The binder in this study, a nanobody, covered a largely aromatic surface on a DUF4160 domain-containing protein from Hyphomicrobiales. The site consisted of an exposed β-strand edge and the helices and loops beside it. All structures and outcomes described here were computed, and none was measured in an experiment.

Target sequence: MLKTGKRDADADASVLEGYRFFFYSADGLEPAHIHVVKDGKEAKLWLNDVSVAVNLGYNARELGEIIRKTREHRGAFMEAWNGYFGN

Starting nanobody: EVQLVESGGGLVQPGGSLRLSCTASGMDITYDTVGWYRQAPGNQRELAATIDSRGNLKYADSVKGRFTISRDKNTVYLQMNSLKPEDTAVYYCHLDHRLLPGLWLIYWGQGTQVTVSS

The predicted pose of the binder on its target:
Amino acid sequence: MLKTGKRDADADASVLEGYRFFFYSADGLEPAHIHVVKDGKEAKLWLNDVSVAVNLGYNARELGEIIRKTREHRGAFMEAWNGYFGN
Amino acid sequence: EVQLVESGGGLVQPGGSLRLSCTASGMDITYDTVGWYRQAPGNQRELAATIDSRGNLKYADSVKGRFTISRDKNTVYLQMNSLKPEDTAVYYCHLDHRLLPGLWLIYWGQGTQVTVSS
Repeated sequence: MLKTGKRDADADASVLEGYRFFFYSADGLEPAHIHVVKDGKEAKLWLNDVSVAVNLGYNARELGEIIRKTREHRGAFMEAWNGYFGN
Repeated sequence: EVQLVESGGGLVQPGGSLRLSCTASGMDITYDTVGWYRQAPGNQRELAATIDSRGNLKYADSVKGRFTISRDKNTVYLQMNSLKPEDTAVYYCHLDHRLLPGLWLIYWGQGTQVTVSS
């Protein structure tokens, strides 16, 4: 099966409304968490309880949206984290 | 666990050339955003060059016309020509790998020293 980066980028934008979720390959010794960036703003959320660890620039509405999206996708994010780090 | 293995740094005279390589063994990085960042002592890490998922290239103004980024299936390269003392820095390979729609995994290499000195 052949996938193009163009098609994957369109799906990303549709699913997450421009928020970019990621974790670093080096973070495996920390509790499971996710980073979220958009428009130069950044947040870090713990995945176990979807609590905000760091908020750099998001207002309350944006942070509420991020929390809701993280809860919605928490299962998949935890599966990806555990799959990569061997948990 | 995928490791980024950087090579090609070293000591060169001004005007010289170096070619950096960063290999992501066991990974196809064709559609990832990949790049090179650099950090001189006392400075923040800054972008030198990237290739995005669509193949678009971006260079810092300070290296345009002298540096060329390229990639193959599992390796990203930085050809550095006409090197200047100001290019002295640790150069870090950067990989932005897509795990799921909307979720990325960010890799940083360990860094390779480039020193341009007469």

Residues are numbered sequentially along each chain, without an antibody numbering scheme. In the starting model, Gly102, Trp104 and Ile106 of the binder's CDR3 loop made backbone hydrogen bonds with target Phe21, Phe23 and Ser25, much as one strand pairs with another. Each candidate was built from, and compared with, the best design so far, called the parent sequence.

## Candidate 1: L105R

Binder Leu105, in CDR3, lay against target Phe23, Tyr24, Ser25 and Tyr84. The predicted outcome of L105R was a gain of affinity, and the change was kept. Arginine retained all these partners except Tyr24, while binder Arg98 and Leu103 lost some packing. Its long stem and flat charged tip may suit aromatic neighbours, but the contacts alone did not explain the gain.

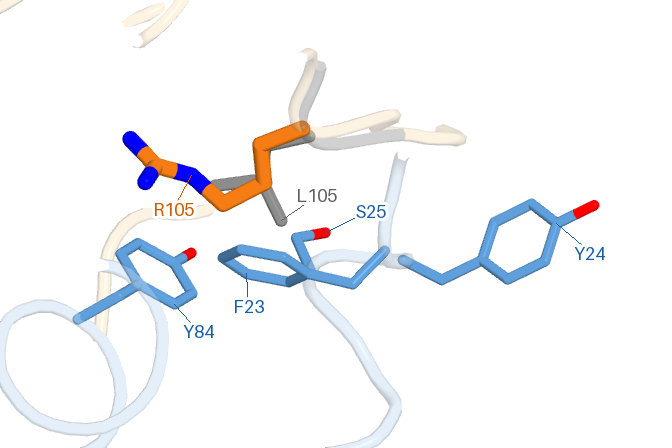
L105R with target Phe23, Tyr24, Ser25 and Tyr84, showing the old side chain in gray, the new one in orange and target residues in blue. The close-ups each come from a single predicted structure, whose polar contacts are dashed; the text counts only contacts that most of the models share.

## Candidate 2: R105E

R105E reversed the charge beside target Phe23, Ser25 and Tyr84. The computed consequence for complex formation was a large loss. No reliable binding arrangement emerged, perhaps because a short, negative side chain is a poor partner for electron-rich ring faces.

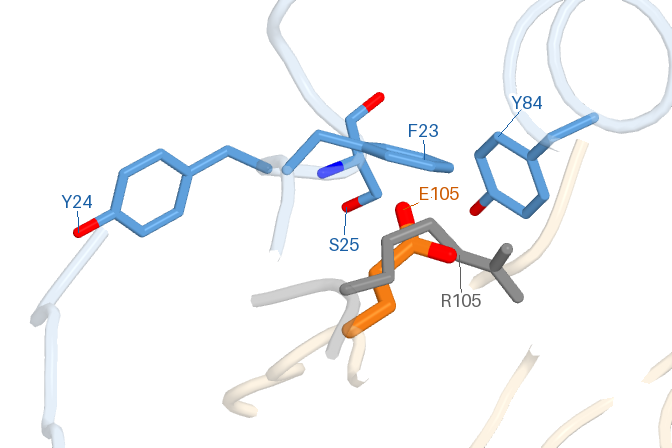
R105E beside target Phe23, Tyr24, Ser25 and Tyr84.

## Candidate 3: R98G

Binder Arg98, in CDR3, sat near another positive charge, target Arg7. With R98G, the binder was predicted to rank far below the parent sequence, and its placement became uncertain. The arginine had formed salt bridges with target Asp8 and Asp12 in the starting model, so lost attraction, or glycine's flexibility, may have outweighed any relief from repulsion.

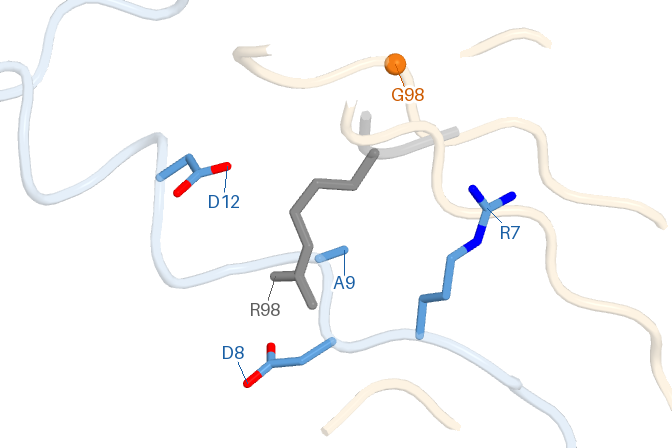
R98G near target Arg7, Asp8, Ala9 and Asp12.

## Candidate 4: Y31R/L100V/G102Q/I106T

Binder Tyr31, in CDR1, had no consistent partner, and Leu100 grazed target Ala76. Binder Gly102 and Ile106 paired with the strand, the isoleucine also resting on target Phe22 and Tyr24. Changing all four greatly weakened modelled binding and left no dependable complex. Threonine may have covered the rings poorly, but its effect was not isolated.

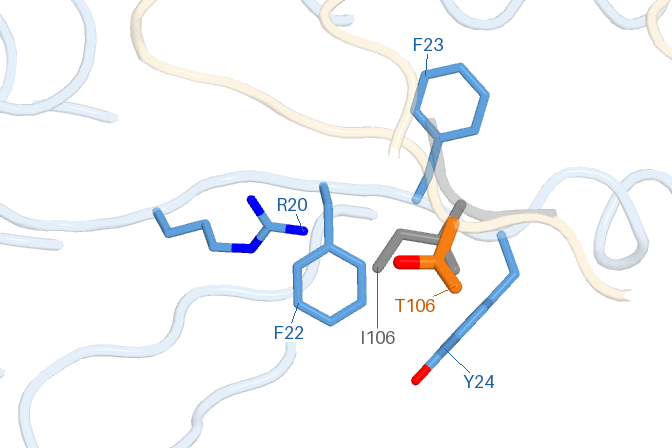
I106T, overlaid on the parent's pose, with target Arg20, Phe22, Phe23 and Tyr24.

## Candidate 5: W104L

Binder Trp104 leaned on target Arg20 while its backbone bonded to target Phe21 and Phe23. The W104L variant's predicted binding was far weaker than that of the parent sequence, with no well-defined orientation. Leucine can make the same backbone bonds, which suggested that a flat ring against the arginine mattered.

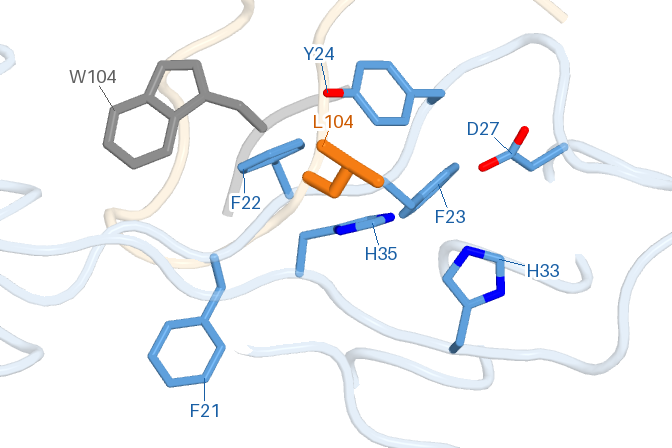
W104L, overlaid on the parent's pose, with target residues including Phe21, Phe22, Phe23 and Tyr24.

## Candidate 6: P101F/W104V/R105I/Y107W

In CDR3, Pro101 brushed target Asp12, Val15 and Leu16, Trp104 met target Arg20, and Arg105 and Tyr107 shared target Ser25 and Tyr84. The predicted outcome of replacing them was a large loss of affinity. The binder could not be placed reliably. Losing the ring at position 104 was one plausible cause among the four changes.

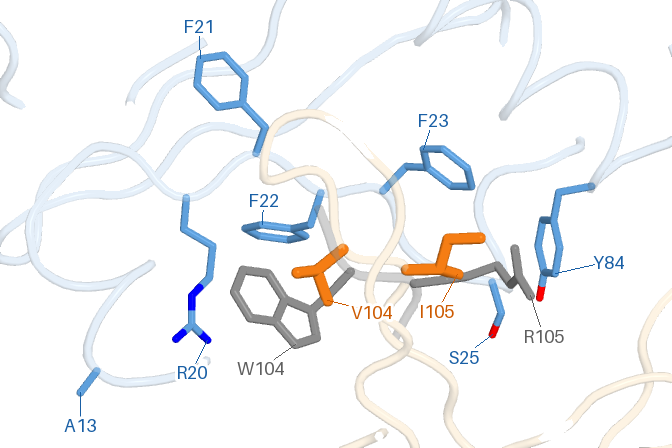
W104V/R105I with target Arg20, Phe21, Phe22, Phe23, Ser25 and Tyr84.

## Candidate 7: Y31F/R98H/L99M/G102R

Binder Tyr31 lacked a regular contact, while Arg98, Leu99 and Gly102 lay by target Arg7, Phe23 and Phe21, respectively. For complex formation, these changes meant a large computed loss.

The nanobody adopted a different pose. Its Phe31 met target Phe22 and Val37, and its His98 bonded through the backbone to target Arg20 and lay against Phe22, Phe23 and Tyr84. Binder Met99 made only glancing contact, and Arg102 formed a salt bridge with target Asp12. These new contacts apparently could not make up for the original arrangement.

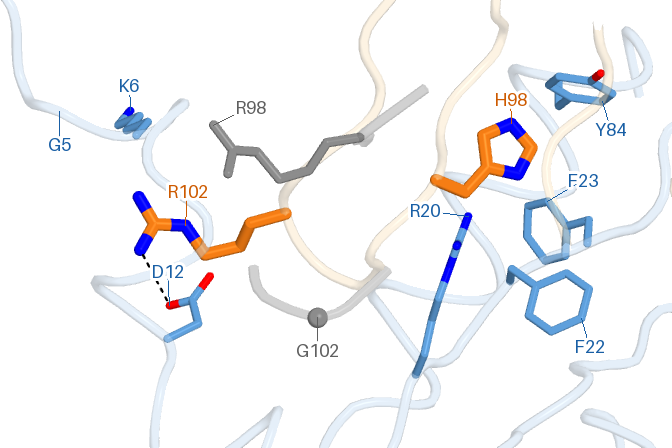
R98H/G102R with target Asp12, Arg20, Phe22, Phe23 and Tyr84.

## Candidate 8: L100V

Binder Leu100 only grazed Ala76 on a target helix. With L100V alone, the binder was expected to rank far below the parent sequence. Valine made no lasting contact, although so small a lost contact hardly explained so large an effect. Branching close to the backbone may have disturbed the loop.

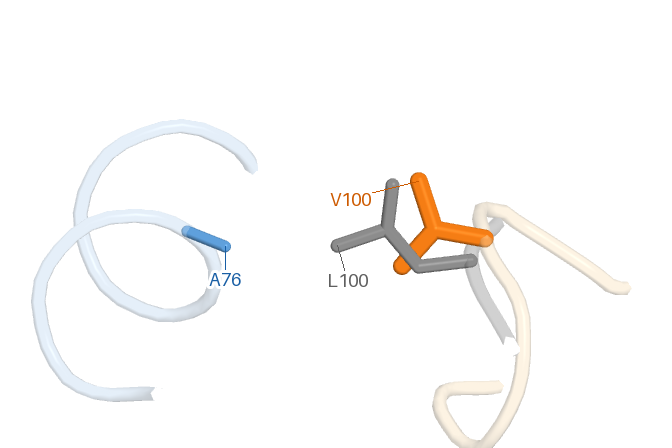
L100V beside target Ala76.

## Candidate 9: D96G

Binder Asp96, early in CDR3, formed a salt bridge with target Arg20. The modelled consequence of D96G was weakened binding. Glycine held no steady contact and the pose shifted, suggesting that the charge pair had helped position the loop.

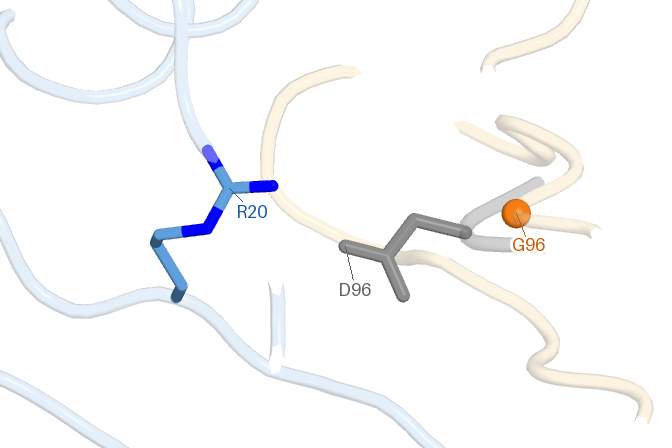
D96G beside target Arg20.

## Candidate 10: D96W/G102M/W104T/I106F

These changes replaced the binder's salt bridge partner for target Arg20 and all three residues paired with the target strand. The variant's computed binding was far weaker than that of the parent sequence. No convincing complex formed, plausibly because both the charge and the ring beside Arg20 were gone, though the changes could not be separated.

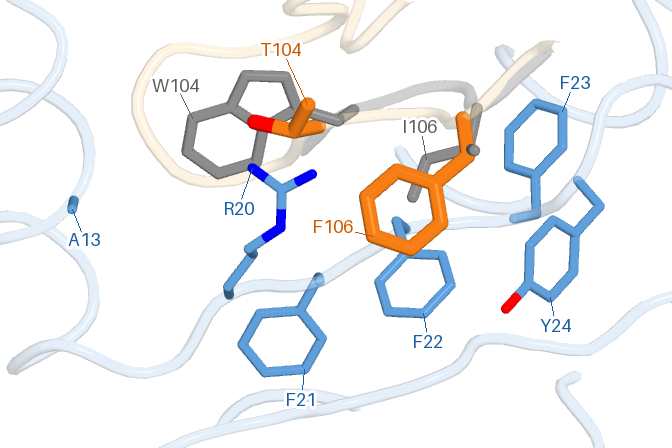
W104T/I106F, overlaid on the parent's pose, with target Ala13 and Arg20 through Tyr24.

## Candidate 11: Y31K/D96E/R98L/R105Y

Binder Tyr31 had no stable partner, Asp96 paired with target Arg20, Arg98 lay near target Arg7, and Arg105 touched target Phe23, Ser25 and Tyr84. The prediction for this combination was a large loss of affinity, with the binding geometry unresolved. Removing both arginines may have been costly, since each had been sensitive to a single change.

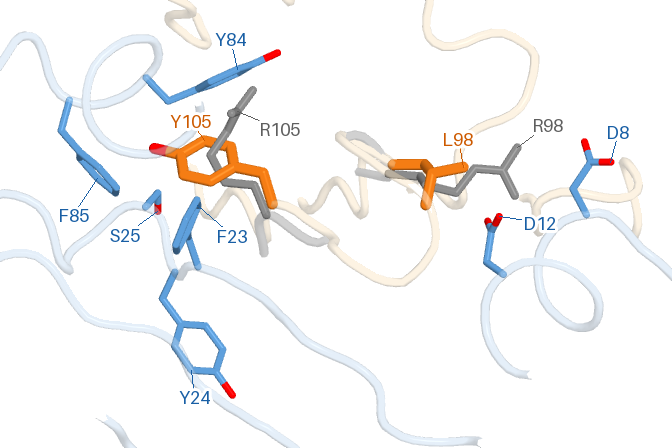
R98L/R105Y with target Asp8, Asp12, Phe23, Ser25 and Tyr84.

## Candidate 12: L103W

Binder Leu103 reached into a hydrophobic pocket between strand and helix, lined by target Phe21, Ile34 and Phe77. L103W brought a large loss in modelled complex formation. No trustworthy pose remained, and tryptophan's double ring was probably too bulky for the space.

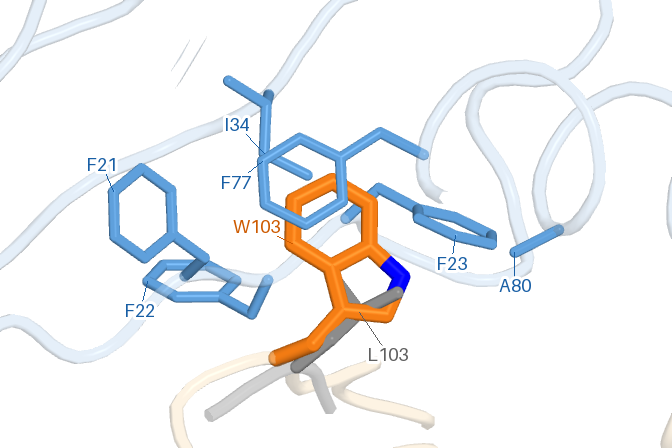
L103W, overlaid on the parent's pose, with target Phe21, Phe22, Phe23, Ile34, Phe77 and Ala80.

## Candidate 13: G102A

Binder Gly102 shared a backbone hydrogen bond with target Phe21. With G102A, the binder was predicted to rank below the parent sequence. The bond survived, the new methyl group touched target Leu16, and binder Leu103 regained target Phe22. The contacts therefore did not explain the loss. The loop may favor a backbone shape that glycine adopts most easily.

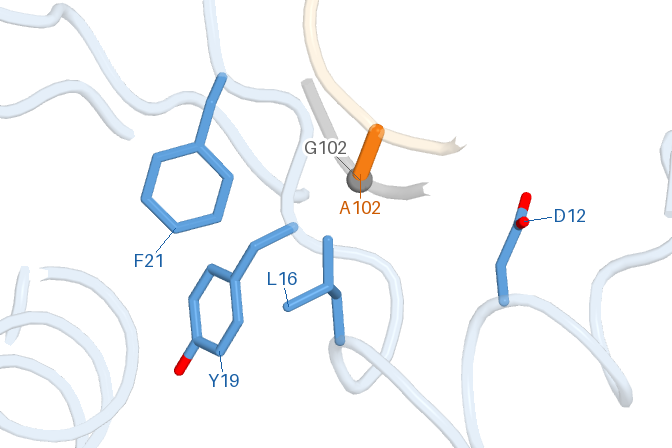
G102A with target Asp12, Leu16, Tyr19 and Phe21.

## Candidate 14: Y107T

Binder Tyr107, at the end of CDR3, rested against target Ser25 and Tyr84. Y107T strengthened predicted binding and joined L105R in the parent sequence. Threonine gave up Tyr84 but stayed against Ser25 and hydrogen-bonded to it. Binder Arg98 and Trp104 also regained packing with target Asp8 and Asp12, respectively. A small hydroxyl-bearing residue seemed well matched to the polar serine.

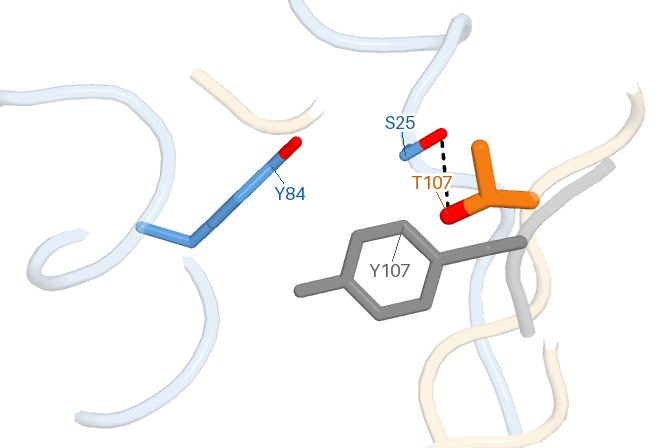
Y107T beside target Ser25 and Tyr84.

## Candidate 15: D96E/L100M/L103F/W104Y

Binder Asp96 and Trp104 engaged target Arg20, Leu100 lay on target Ala76, and Leu103 contacted target Phe21, Phe22, Ile34 and Phe77. This variant's computed binding was stronger than that of the parent sequence, and all four changes were carried forward.

Binder Phe103 kept the pocket contacts and added target Phe23 and Ala80. Glu96 preserved the binder's salt bridge, and Tyr104 its strand pairing and ring against Arg20. Binder Met100 only brushed target His73 and Ala76, and positions 98 and 104 lost some contact with the target's aspartates. Fuller filling of the pocket was an appealing explanation, but no change here was tested alone.

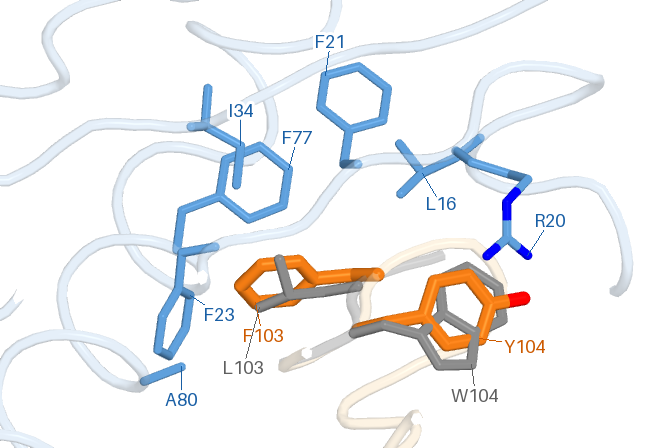
L103F/W104Y with target Arg20, Phe21, Phe23, Ile34, Phe77 and Ala80.

## Candidate 16: L99W

Binder Leu99, in CDR3, sat against target Phe23. The predicted outcome of L99W was a loss of affinity. Tryptophan contacted target Ala80 instead, perhaps because it was too large to sit where leucine had.

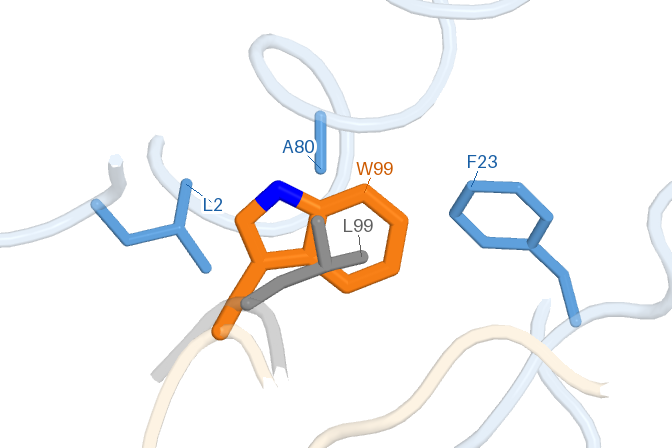
L99W with target Leu2, Phe23 and Ala80.

## Candidate 17: L99I

L99I changed the shape of the same side chain beside target Phe23 without altering its size. It made little difference to computed complex formation, and the parent sequence kept leucine. Isoleucine touched both target Phe23 and Ala80, suggesting that keeping the ring contact mattered more than reaching the alanine.

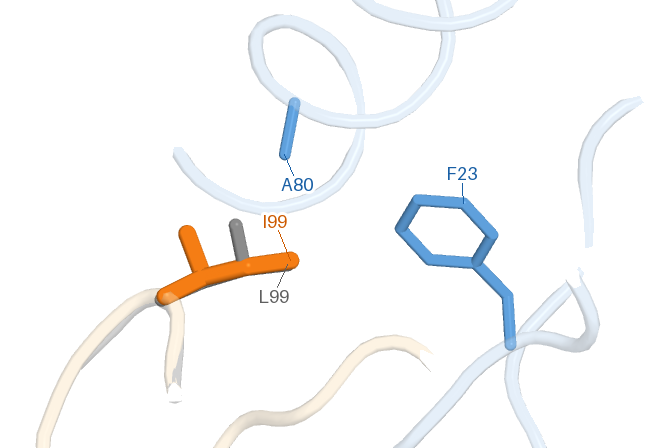
L99I with target Phe23 and Ala80.

## Candidate 18: F103K

Binder Phe103 was surrounded by target Phe21, Phe22, Phe23, Ile34, Phe77 and Ala80. With F103K, the binder was expected to rank far below the parent sequence, and it found no settled position. Burying a charge among nonpolar residues was the likely obstacle.

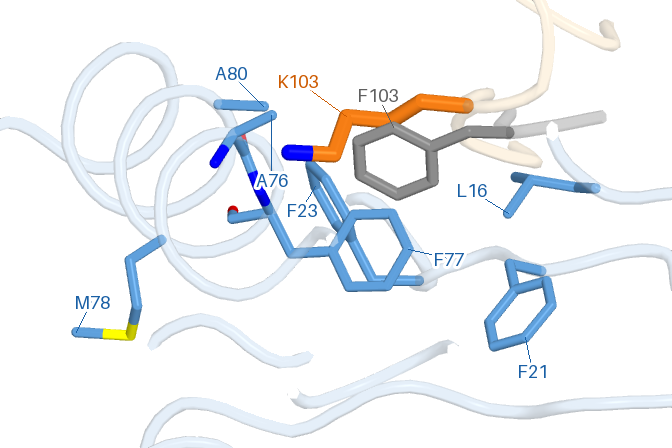
F103K, overlaid on the parent's pose, with target residues including Phe21, Phe23, Phe77 and Ala80.

## What the predictions favor

The best design was candidate 15, which carried D96E/L100M/L103F/W104Y/L105R/Y107T. Its interface was modelled with confidence, and its predicted binding was far better than that of the starting nanobody.

Final sequence: EVQLVESGGGLVQPGGSLRLSCTASGMDITYDTVGWYRQAPGNQRELAATIDSRGNLKYADSVKGRFTISRDKNTVYLQMNSLKPEDTAVYYCHLEHRLMPGFYRITWGQGTQVTVSS

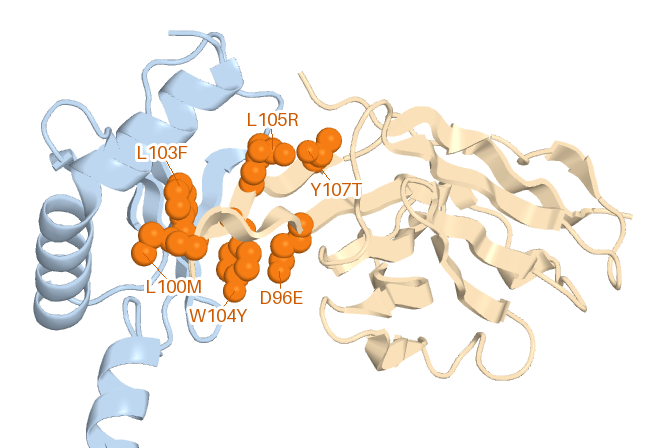
The final complex, with the target in pale blue, the binder in pale orange and side chains that differ from the start as orange spheres.

The predictions favor a CDR3 that pairs with the target strand through the backbone of binder positions 102, 104 and 106. Along it, they favor glycine at 102, a pocket-sized hydrophobic residue such as phenylalanine at 103, and an aromatic ring at 104 working with an acid at 96 to engage target Arg20. Leucine or isoleucine suits binder position 99, arginine suits 98 and 105, and threonine suits 107. The best design also kept Ile106 against target Phe22 and Tyr24, and had methionine at 100.

The predictions disfavor lysine or tryptophan at binder position 103, a negative charge at 105, tryptophan at 99 and valine at 100. They also argue against removing the ring at 104, placing glycine at 96 or 98, or adding even a methyl group at 102.